# Tuning an antibody against a Microviridae nonstructural protein

The starting design is an antibody Fv, with a heavy chain (HC) and a light chain (LC), modelled against a nonstructural protein from Microviridae sp. All structures and binding effects described here come from computation, and none was measured in a laboratory.

Target sequence, possibly one domain of the protein: MKLRIYTVYDSKAEAFLPPFNAGNDALAVRSCADCLKEDTHPFARHPDDYTLFKLGEWDDTTAVYELVTPPRNLGIIGSFGDPVDSIHRIVPMKGAA

Starting design: VH: QVQLVQSGAEVKKPGSSVKVSCKASGGNFLGGQISWVRQAPGQGLEWMGWILMILDKANYAQKFQGRVIITADESSNTAYMELNSLKSEDTAVYYCAKAGQPLPGKKKKRVGSALSIWGQGTMVTVSS VL: DIVLTQTPLSLPVSLGDQASISCRSSQSLLSSNGINYLHWYLQKPGQSPKLLIYKGSNRFSGVPDRFSGSGSGTDFTLKISRVEAEDLGVYFCSQDNFGRPQTFGAGTKLELK

Predicted structure:
Amino acid sequence: MKLRIYTVYDSKAEAFLPPFNAGNDALAVRSCADCLKEDTHPFARHPDDYTLFKLGEWDDTTAVYELVTPPRNLGIIGSFGDPVDSIHRIVPMKGAA
Amino acid sequence: QVQLVQSGAEVKKPGSSVKVSCKASGGNFLGGQISWVRQAPGQGLEWMGWILMILDKANYAQKFQGRVIITADESSNTAYMELNSLKSEDTAVYYCAKAGQPLPGKKKKRVGSALSIWGQGTMVTVSS
Amino acid sequence: DIVLTQTPLSLPVSLGDQASISCRSSQSLLSSNGINYLHWYLQKPGQSPKLLIYKGSNRFSGVPDRFSGSGSGTDFTLKISRVEAEDLGVYFCSQDNFGRPQTFGAGTKLELK
């Protein structure tokens, strides 16, 4: 089986987060998009600071990496959300006190 | 470096359809959303919708819901906008546009979803 | 939908004048993260729109420092400190926040007197 390898670039830290696997690009994108639903998640709090990249594939029968060079930019994570996951959260969720 | 190149001008009759293409070229980038924006002669800009190509997921402005179909072909880095049941008020220049993406290790612009890359526009004329 | 109201719709100037264009939003564009998702574009005659200012006040690459954006929430202003011939055209404000329907102001035409 070939797993796809992904990472997230943090523009503020100027560094990549630890890589992760997903079955395909759509699953990787959906995993990041799900984080936008959690108001306290860094992706949701800073939707233009994180960019998803594909690093390549990994074959679990041979342990061989097949990397893409340069990493393939899949887009800024804030752009993966549904319309309801975005700017209309105008009420401070916890700041009422 | 990245450019969006659109298909050529078209003249259409009322009631017909038009399909405009938008291909990313000349760059090392393809990803994120492609937006479609139109401009009638002498008028302002009107957002029609966007597609997130990786998910094949489109979102449409309510005005165009049911008449517009936005699609993408990831293998050719091309997005398409099809507008059906054309009327004379659909005469406009149609643009595709997208946000630029940051390059790791370079000075960064956190432009976000602002549309920094625009196609050249496609004139669609609807006349009887 | 969020409505953006630009004033003025036409702004006649002489070269070297200061110009000021207003954009008012029907809803706050200030997100809980402290960012205003309001952008400014210039469309020169016969050209595609070009990004000038993003997120309220940030100049895009290659935009001269005579352009400045200010404002927050519902009221935004684009200023040009000294108008040059290359600045003539139509200025649009725009709002978006990732996946939302985008909207544009009606435009402000900057033109010679």

Numbering runs sequentially along each chain rather than by an antibody scheme. Antibody residues and changes are marked HC or LC, and all other residues are the target's.

HC CDR-H1 and CDR-H3 lie along the target strand N73–I76, with CDR-H3 also reaching the aromatic residues Y9, F16 and F53. HC CDR-H2 rests on helical residues including V29 and F80. The LC meets the R45–D48 stretch and reaches across to I87. Each trial alters the best design so far, called the current lead.

## 1. What does LC F98T + R100Q do?

Both positions are in CDR-L3, where LC F98 lies against P47, D48, I76, G78 and S79, and LC R100 touches I87. The variant ranks worse and cannot be placed reliably on the target. Threonine is probably too small to cover the patch under the ring, though the arginine change may also contribute.

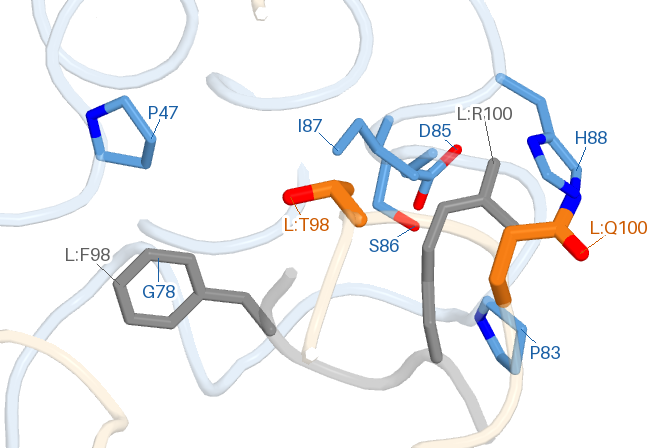
LC F98T + R100Q overlaid on the earlier pose near P47, G78 and I87, with old side chains gray, new ones orange and target residues blue. Here and below, any dashes link polar atoms that lie close in one sampled model; the text goes by what most predictions agree on, which may be fewer bonds.

## 2. How does HC K57Y + LC N97S fare?

HC K57 in CDR-H2 forms a salt bridge with D82, while LC N97 in CDR-L3 touches I87. The pair is predicted to diminish binding greatly, and no dependable pose emerges. Tyrosine has no positive charge to offer D82, which is one plausible cause.

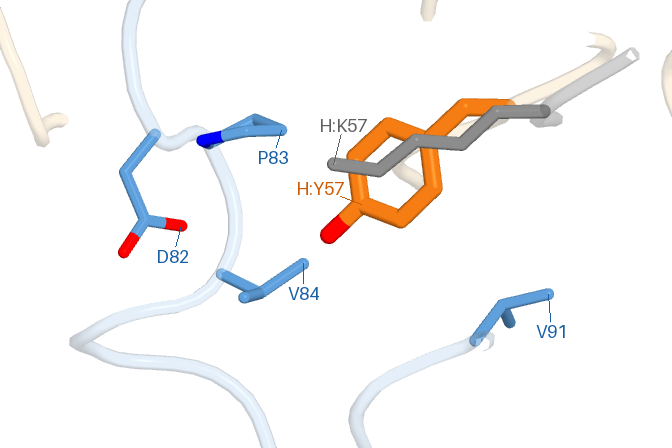
HC K57Y beside target D82, P83 and V84.

## 3. What follows from HC L55F + P104Y?

HC L55 in CDR-H2 rests on A26 and V29, and HC P104 in CDR-H3 nestles against Y9, F16 and F53. This design ranks far worse, with its position on the target uncertain. Either aromatic ring may crowd a close-fitting site, and removing proline could also loosen the loop.

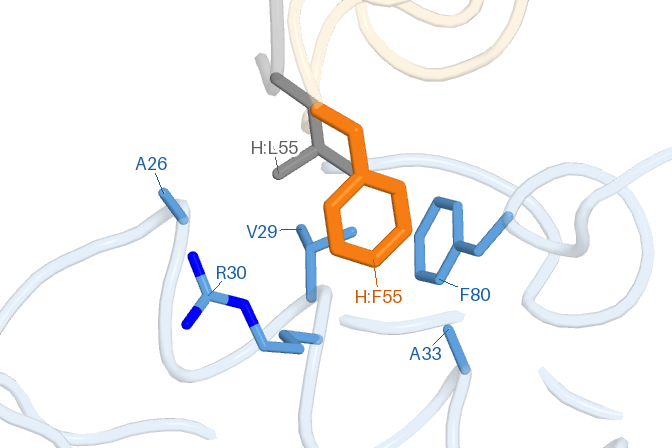
HC L55F overlaid on the earlier pose near A26, V29 and F80.

## 4. What is the effect of HC P102A + LC L29G?

HC P102 in CDR-H3 sits on T51 and I76, whereas LC L29 in CDR-L1 has no lasting target contact. The result ranks worse and lacks a trustworthy pose. Both changes shrink a side chain and free the backbone, so either loop might hold its shape less well.

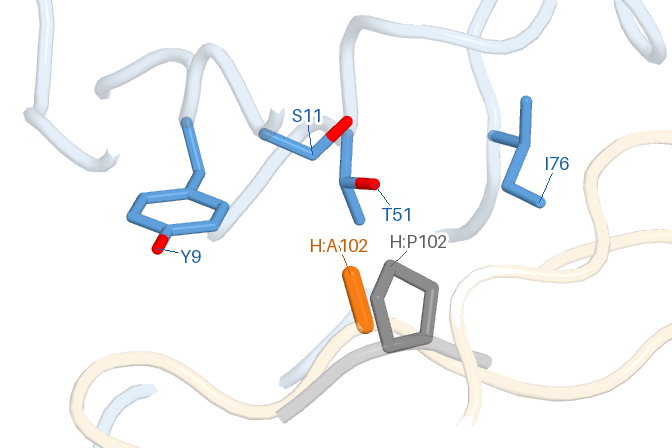
HC P102A near target T51 and I76.

## 5. How does HC K108R + LC G99D compare?

HC K108 in CDR-H3 makes no steady contact, and LC G99 in CDR-L3 only grazes G81 and P83. Together the changes are predicted to diminish binding, leaving the arrangement unresolved. An aspartate near the acidic D82 and D85 could be repelled.

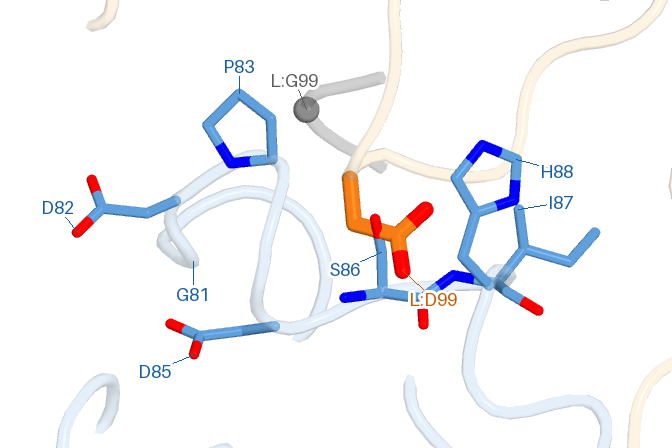
LC G99D overlaid on the earlier pose near D82, P83 and D85.

## 6. What happens with HC L103Q + LC G99K?

HC L103 in CDR-H3 has no regular partner on the target, and LC G99 again starts out brushing G81 and P83. The variant ranks better and becomes the current lead, so both changes are carried forward.

The pose shifts: LC K99 makes a backbone-to-backbone hydrogen bond with V84, and HC W50 settles on P83. HC Q103 still has no steady contact. Lysine may suit these acidic surroundings better than aspartate, but the new bond does not use its charge, and neither change is tested alone.

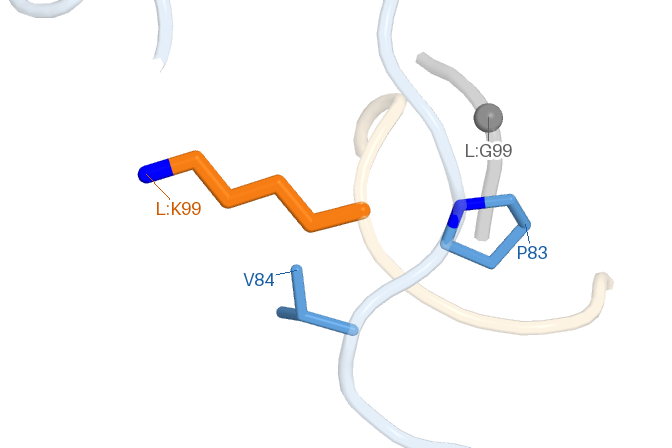
LC G99K near P83 and V84, with the old binder overlaid on the new pose.

## 7. What does HC G31V + G112R do?

HC G31 in CDR-H1 skims N73, L74 and G75, while HC G112 in CDR-H3 skims D48 and I76. Predicted binding is greatly diminished, and no convincing complex forms. These side chains may not fit, or the loops may need backbone angles that glycine adopts more easily.

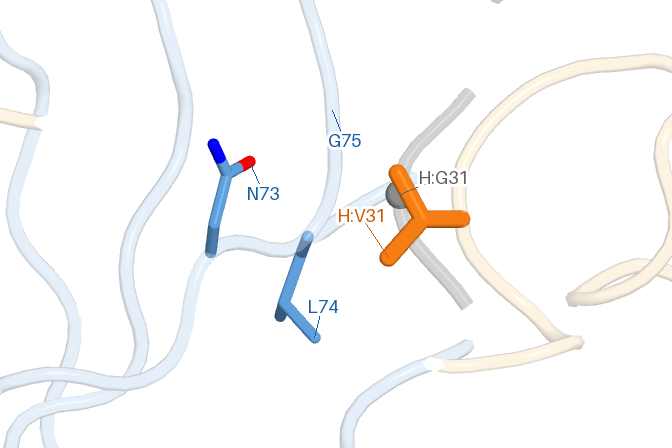
HC G31V beside target N73, L74 and G75.

## 8. How does HC G31N + LC F98Y fare?

HC G31 lightly touches the N73–G75 strand, and in the current lead LC F98 covers P47, D48, G78 and S79. The design ranks about the same, and neither change is kept.

HC N31 leans on L74, and HC P102 picks up contact with T51. LC Y98 preserves the ring's contacts and adds a hydrogen bond to D48. HC position 31 can evidently hold a side chain, but the added contacts bring no net predicted gain.

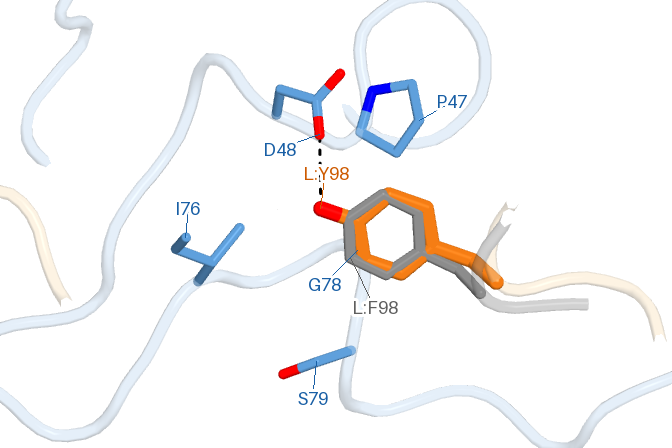
LC F98Y among target P47, D48, G78 and S79.

## 9. What follows from HC S113Y + LC N33D?

HC S113 in CDR-H3 just reaches D48, and LC N33 in CDR-L1 hydrogen bonds to the backbone of R45. This combination ranks worse.

HC Y113 bonds to the P47 backbone and lies against G78 and S79, but LC D33 only brushes R45 and P47. The LC Y37 hydrogen bond to D48 disappears, as does the packing of LC K55 on D48 and HC R110 on D49. Added bulk or negative charge probably unsettles the grip on this acidic loop.

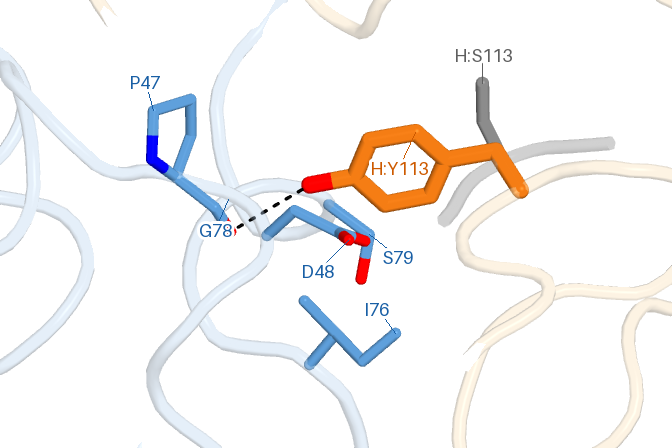
HC S113Y near target P47, D48, G78 and S79.

## 10. What is the effect of HC I54S + K57H?

In CDR-H2, HC I54 fits against D25, V29 and L74, and HC K57 pairs with D82. The changes are predicted to diminish binding.

HC S54 hardly reaches R72 and L74, and HC H57 offers D82 a hydrogen bond in place of the salt bridge. Packing appears elsewhere, including HC L55 on D25, but HC N28 and HC P102 lose their hydrogen bonds to N73. Less nonpolar cover and a weaker charge pairing could each explain the decline.

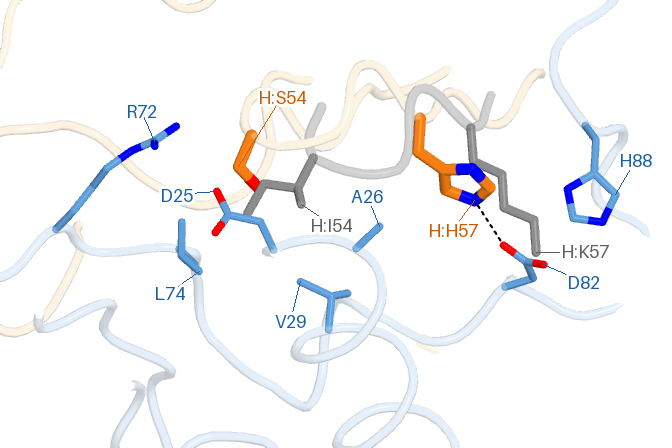
HC I54S + K57H near target V29, L74 and D82.

## 11. How does HC R110N + LC F98Y compare?

HC R110 in CDR-H3 touches S11 and forms a salt bridge with D49, while LC F98 spans P47, D48, G78 and S79. The pair is predicted to boost binding, and both changes enter the current lead.

HC N110 gives up the salt bridge and hydrogen bonds to the D48 backbone. LC Y98 keeps its packing and also bonds to D48. Because the tyrosine gave no net gain alongside HC G31N, the benefit may lie in the shorter asparagine or in the two changes holding D48 together.

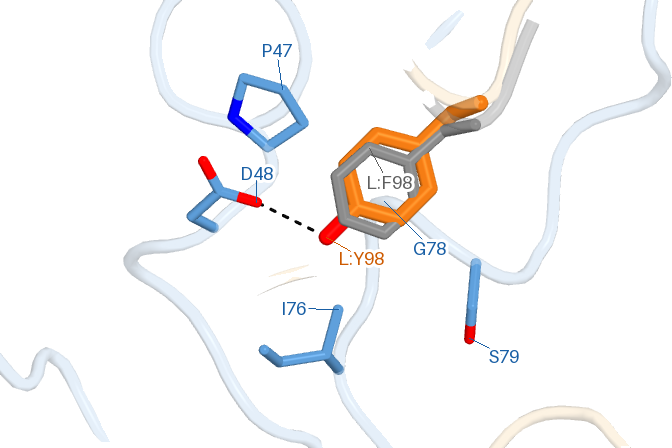
LC F98Y beside target P47, D48, I76 and S79.

## 12. What happens with HC Q101R + LC Y98Q?

HC Q101 in CDR-H3 hydrogen bonds to the I76 backbone, and LC Y98 both covers the P47 and G78 patch and bonds to D48. The variant ranks far worse, with no reliable placement. Glutamine lacks the ring's broad face, just as threonine did, and arginine may be too long for the site beside I76.

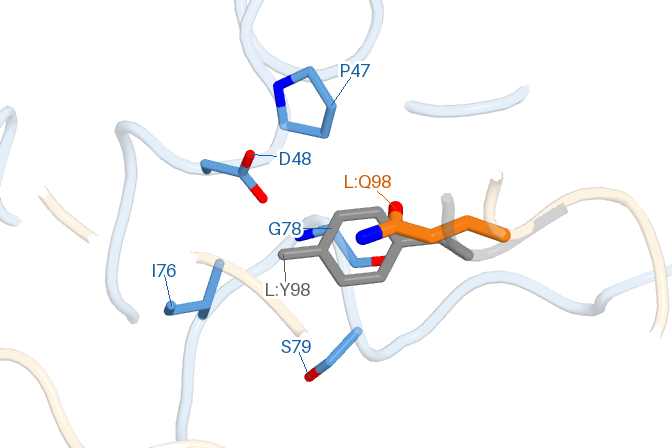
LC Y98Q near target P47, D48, G78 and S79.

## 13. What does HC I54V + LC R100K do?

HC I54 contacts D25, V29 and L74, while LC R100 now only grazes P83, V84 and D85. Predicted binding is essentially unchanged, and the current lead stands.

HC V54 loses D25 but retains V29 and L74, and LC K100 brushes V84. Unlike serine, valine preserves the nonpolar contact that seems to matter here.

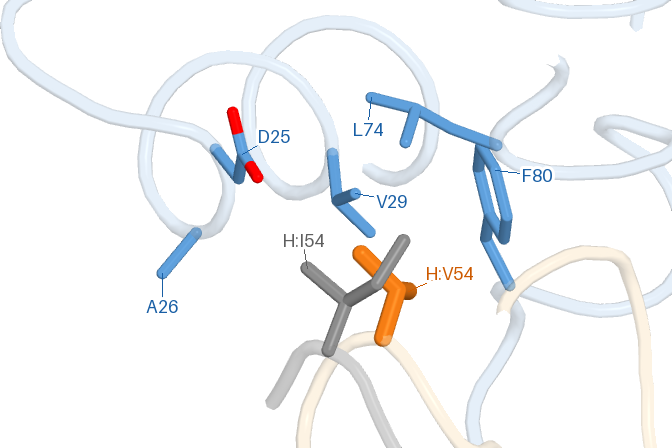
HC I54V near target D25, V29 and L74.

## 14. How does HC G32L + LC Y37L fare?

HC G32 in CDR-H1 lightly touches L74, G75 and S79, and LC Y37 in CDR-L1 lies against D48 and hydrogen bonds to it. The design ranks far worse, and its pose is unresolved. Leucine cannot replace the tyrosine's hydroxyl, and at HC position 32 it may obstruct the close approach to the strand.

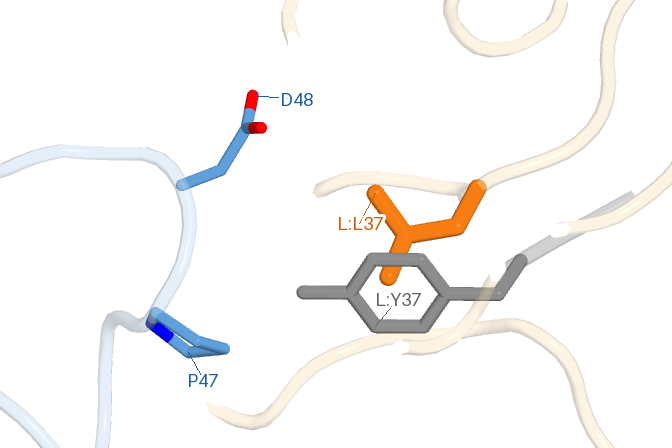
LC Y37L beside target P47 and D48.

## 15. What follows from HC L52V + LC R100S?

HC L52 in CDR-H2 rests on F80, and LC R100 skirts P83 to D85. This version ranks worse.

HC V52 still touches F80, and LC S100 just reaches P83, so the contacts explain little. A looser fit on F80 or the loss of positive charge near D85 might be responsible.

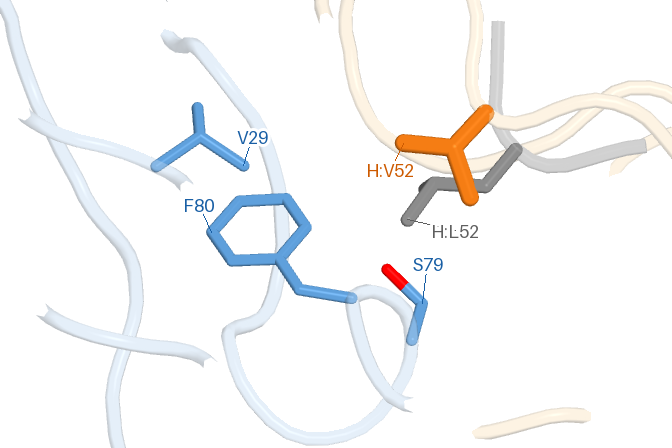
HC L52V near target V29, S79 and F80.

## 16. What is the effect of HC Q33R + A58T?

HC Q33 in CDR-H1 lies on S79 and hydrogen bonds to its backbone, while HC A58 in CDR-H2 shares a backbone hydrogen bond with R89. The variant ranks better and takes over as the current lead, with both changes kept.

HC R33 retains the S79 contacts and also bonds to the G81 backbone. HC T58 has no steady contact, and HC N59 leaves H88. Arginine's long, hydrogen-donating side chain is the likelier source of the gain, although the pairing leaves this unproven.

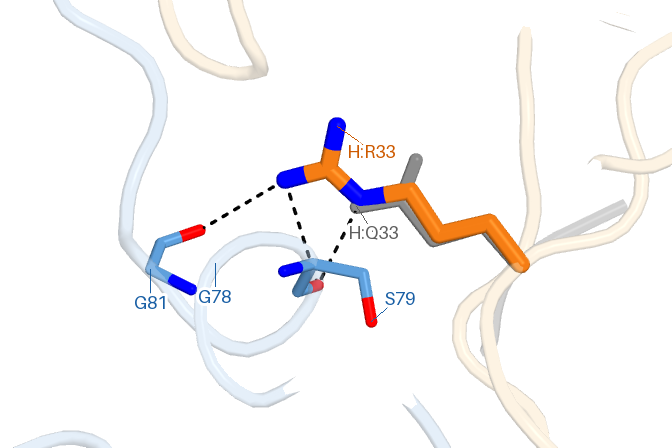
HC Q33R beside target G78, S79 and G81.

## 17. How does HC L52V + LC I35F compare?

HC L52 sits against F80, and LC I35 in CDR-L1 makes only glancing contact with D48. The changes are predicted to diminish binding, so neither is kept.

HC V52 stays on F80, but LC F35 finds no steady partner. HC R33 loses its hydrogen bonds to S79 and G81, and LC Y98 no longer packs against D48. Both variants containing HC L52V rank worse, which points toward leucine without isolating it.

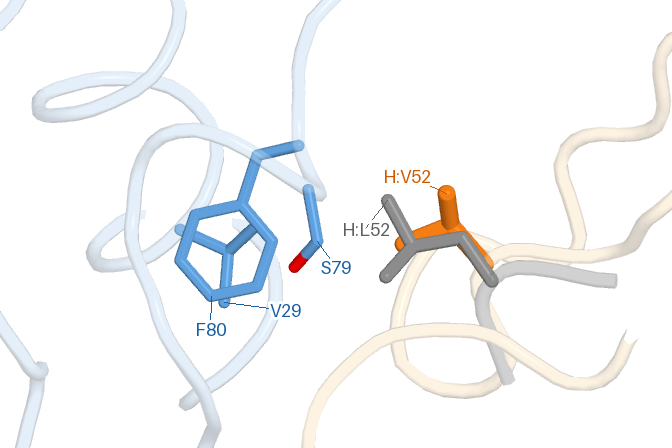
HC L52V beside target V29, S79 and F80.

## The resulting design

The best design comes from trial 16 and carries HC Q33R + A58T + L103Q + R110N and LC F98Y + G99K. It ranks far better than the start, and its interface is predicted with confidence.

Final sequence: VH: QVQLVQSGAEVKKPGSSVKVSCKASGGNFLGGRISWVRQAPGQGLEWMGWILMILDKTNYAQKFQGRVIITADESSNTAYMELNSLKSEDTAVYYCAKAGQPQPGKKKKNVGSALSIWGQGTMVTVSS VL: DIVLTQTPLSLPVSLGDQASISCRSSQSLLSSNGINYLHWYLQKPGQSPKLLIYKGSNRFSGVPDRFSGSGSGTDFTLKISRVEAEDLGVYFCSQDNYKRPQTFGAGTKLELK

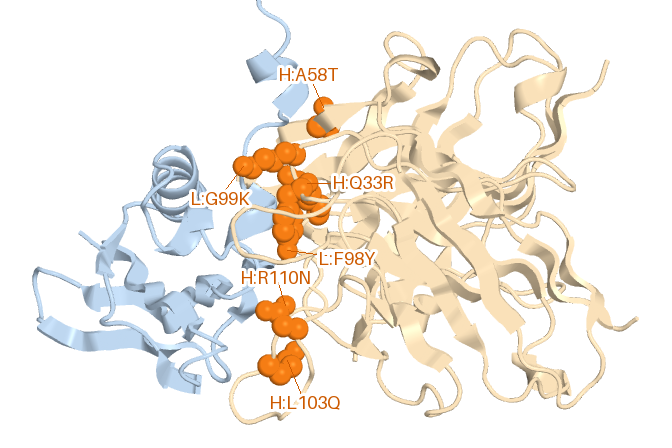
The whole final complex, with the target pale blue, the binder pale orange and side chains that differ from the start as orange spheres.

## What this target wants from a binder

Since every trial pairs changes, preferences at individual positions are inferences. The predictions favor an aromatic ring at LC position 98, covering P47, G78 and S79. They also favor surrounding D48 with polar partners: LC Y37, LC Y98 and LC K55, plus HC N110 at its backbone.

On the nonpolar surfaces, the favored residues are HC L52 on F80, isoleucine or valine at HC position 54 on V29 and L74, and HC L55 on A26 and V29. Prolines remain at HC positions 102 and 104, against I76 and the aromatic cluster respectively.

Target backbone supplies further anchors, with HC G32 at L74, HC Q101 at I76, HC R33 at S79 and G81, LC N33 at R45 and LC K99 at V84. Positive charge is favored at HC position 57, opposite D82.

The predictions argue against adding acidic residues near D48 or D82–D85, stripping the ring from LC position 98, or forcing bulk into close-fitting sites such as HC positions 32, 104 and 112. A new contact seems most useful when the hydrogen bonds around it survive.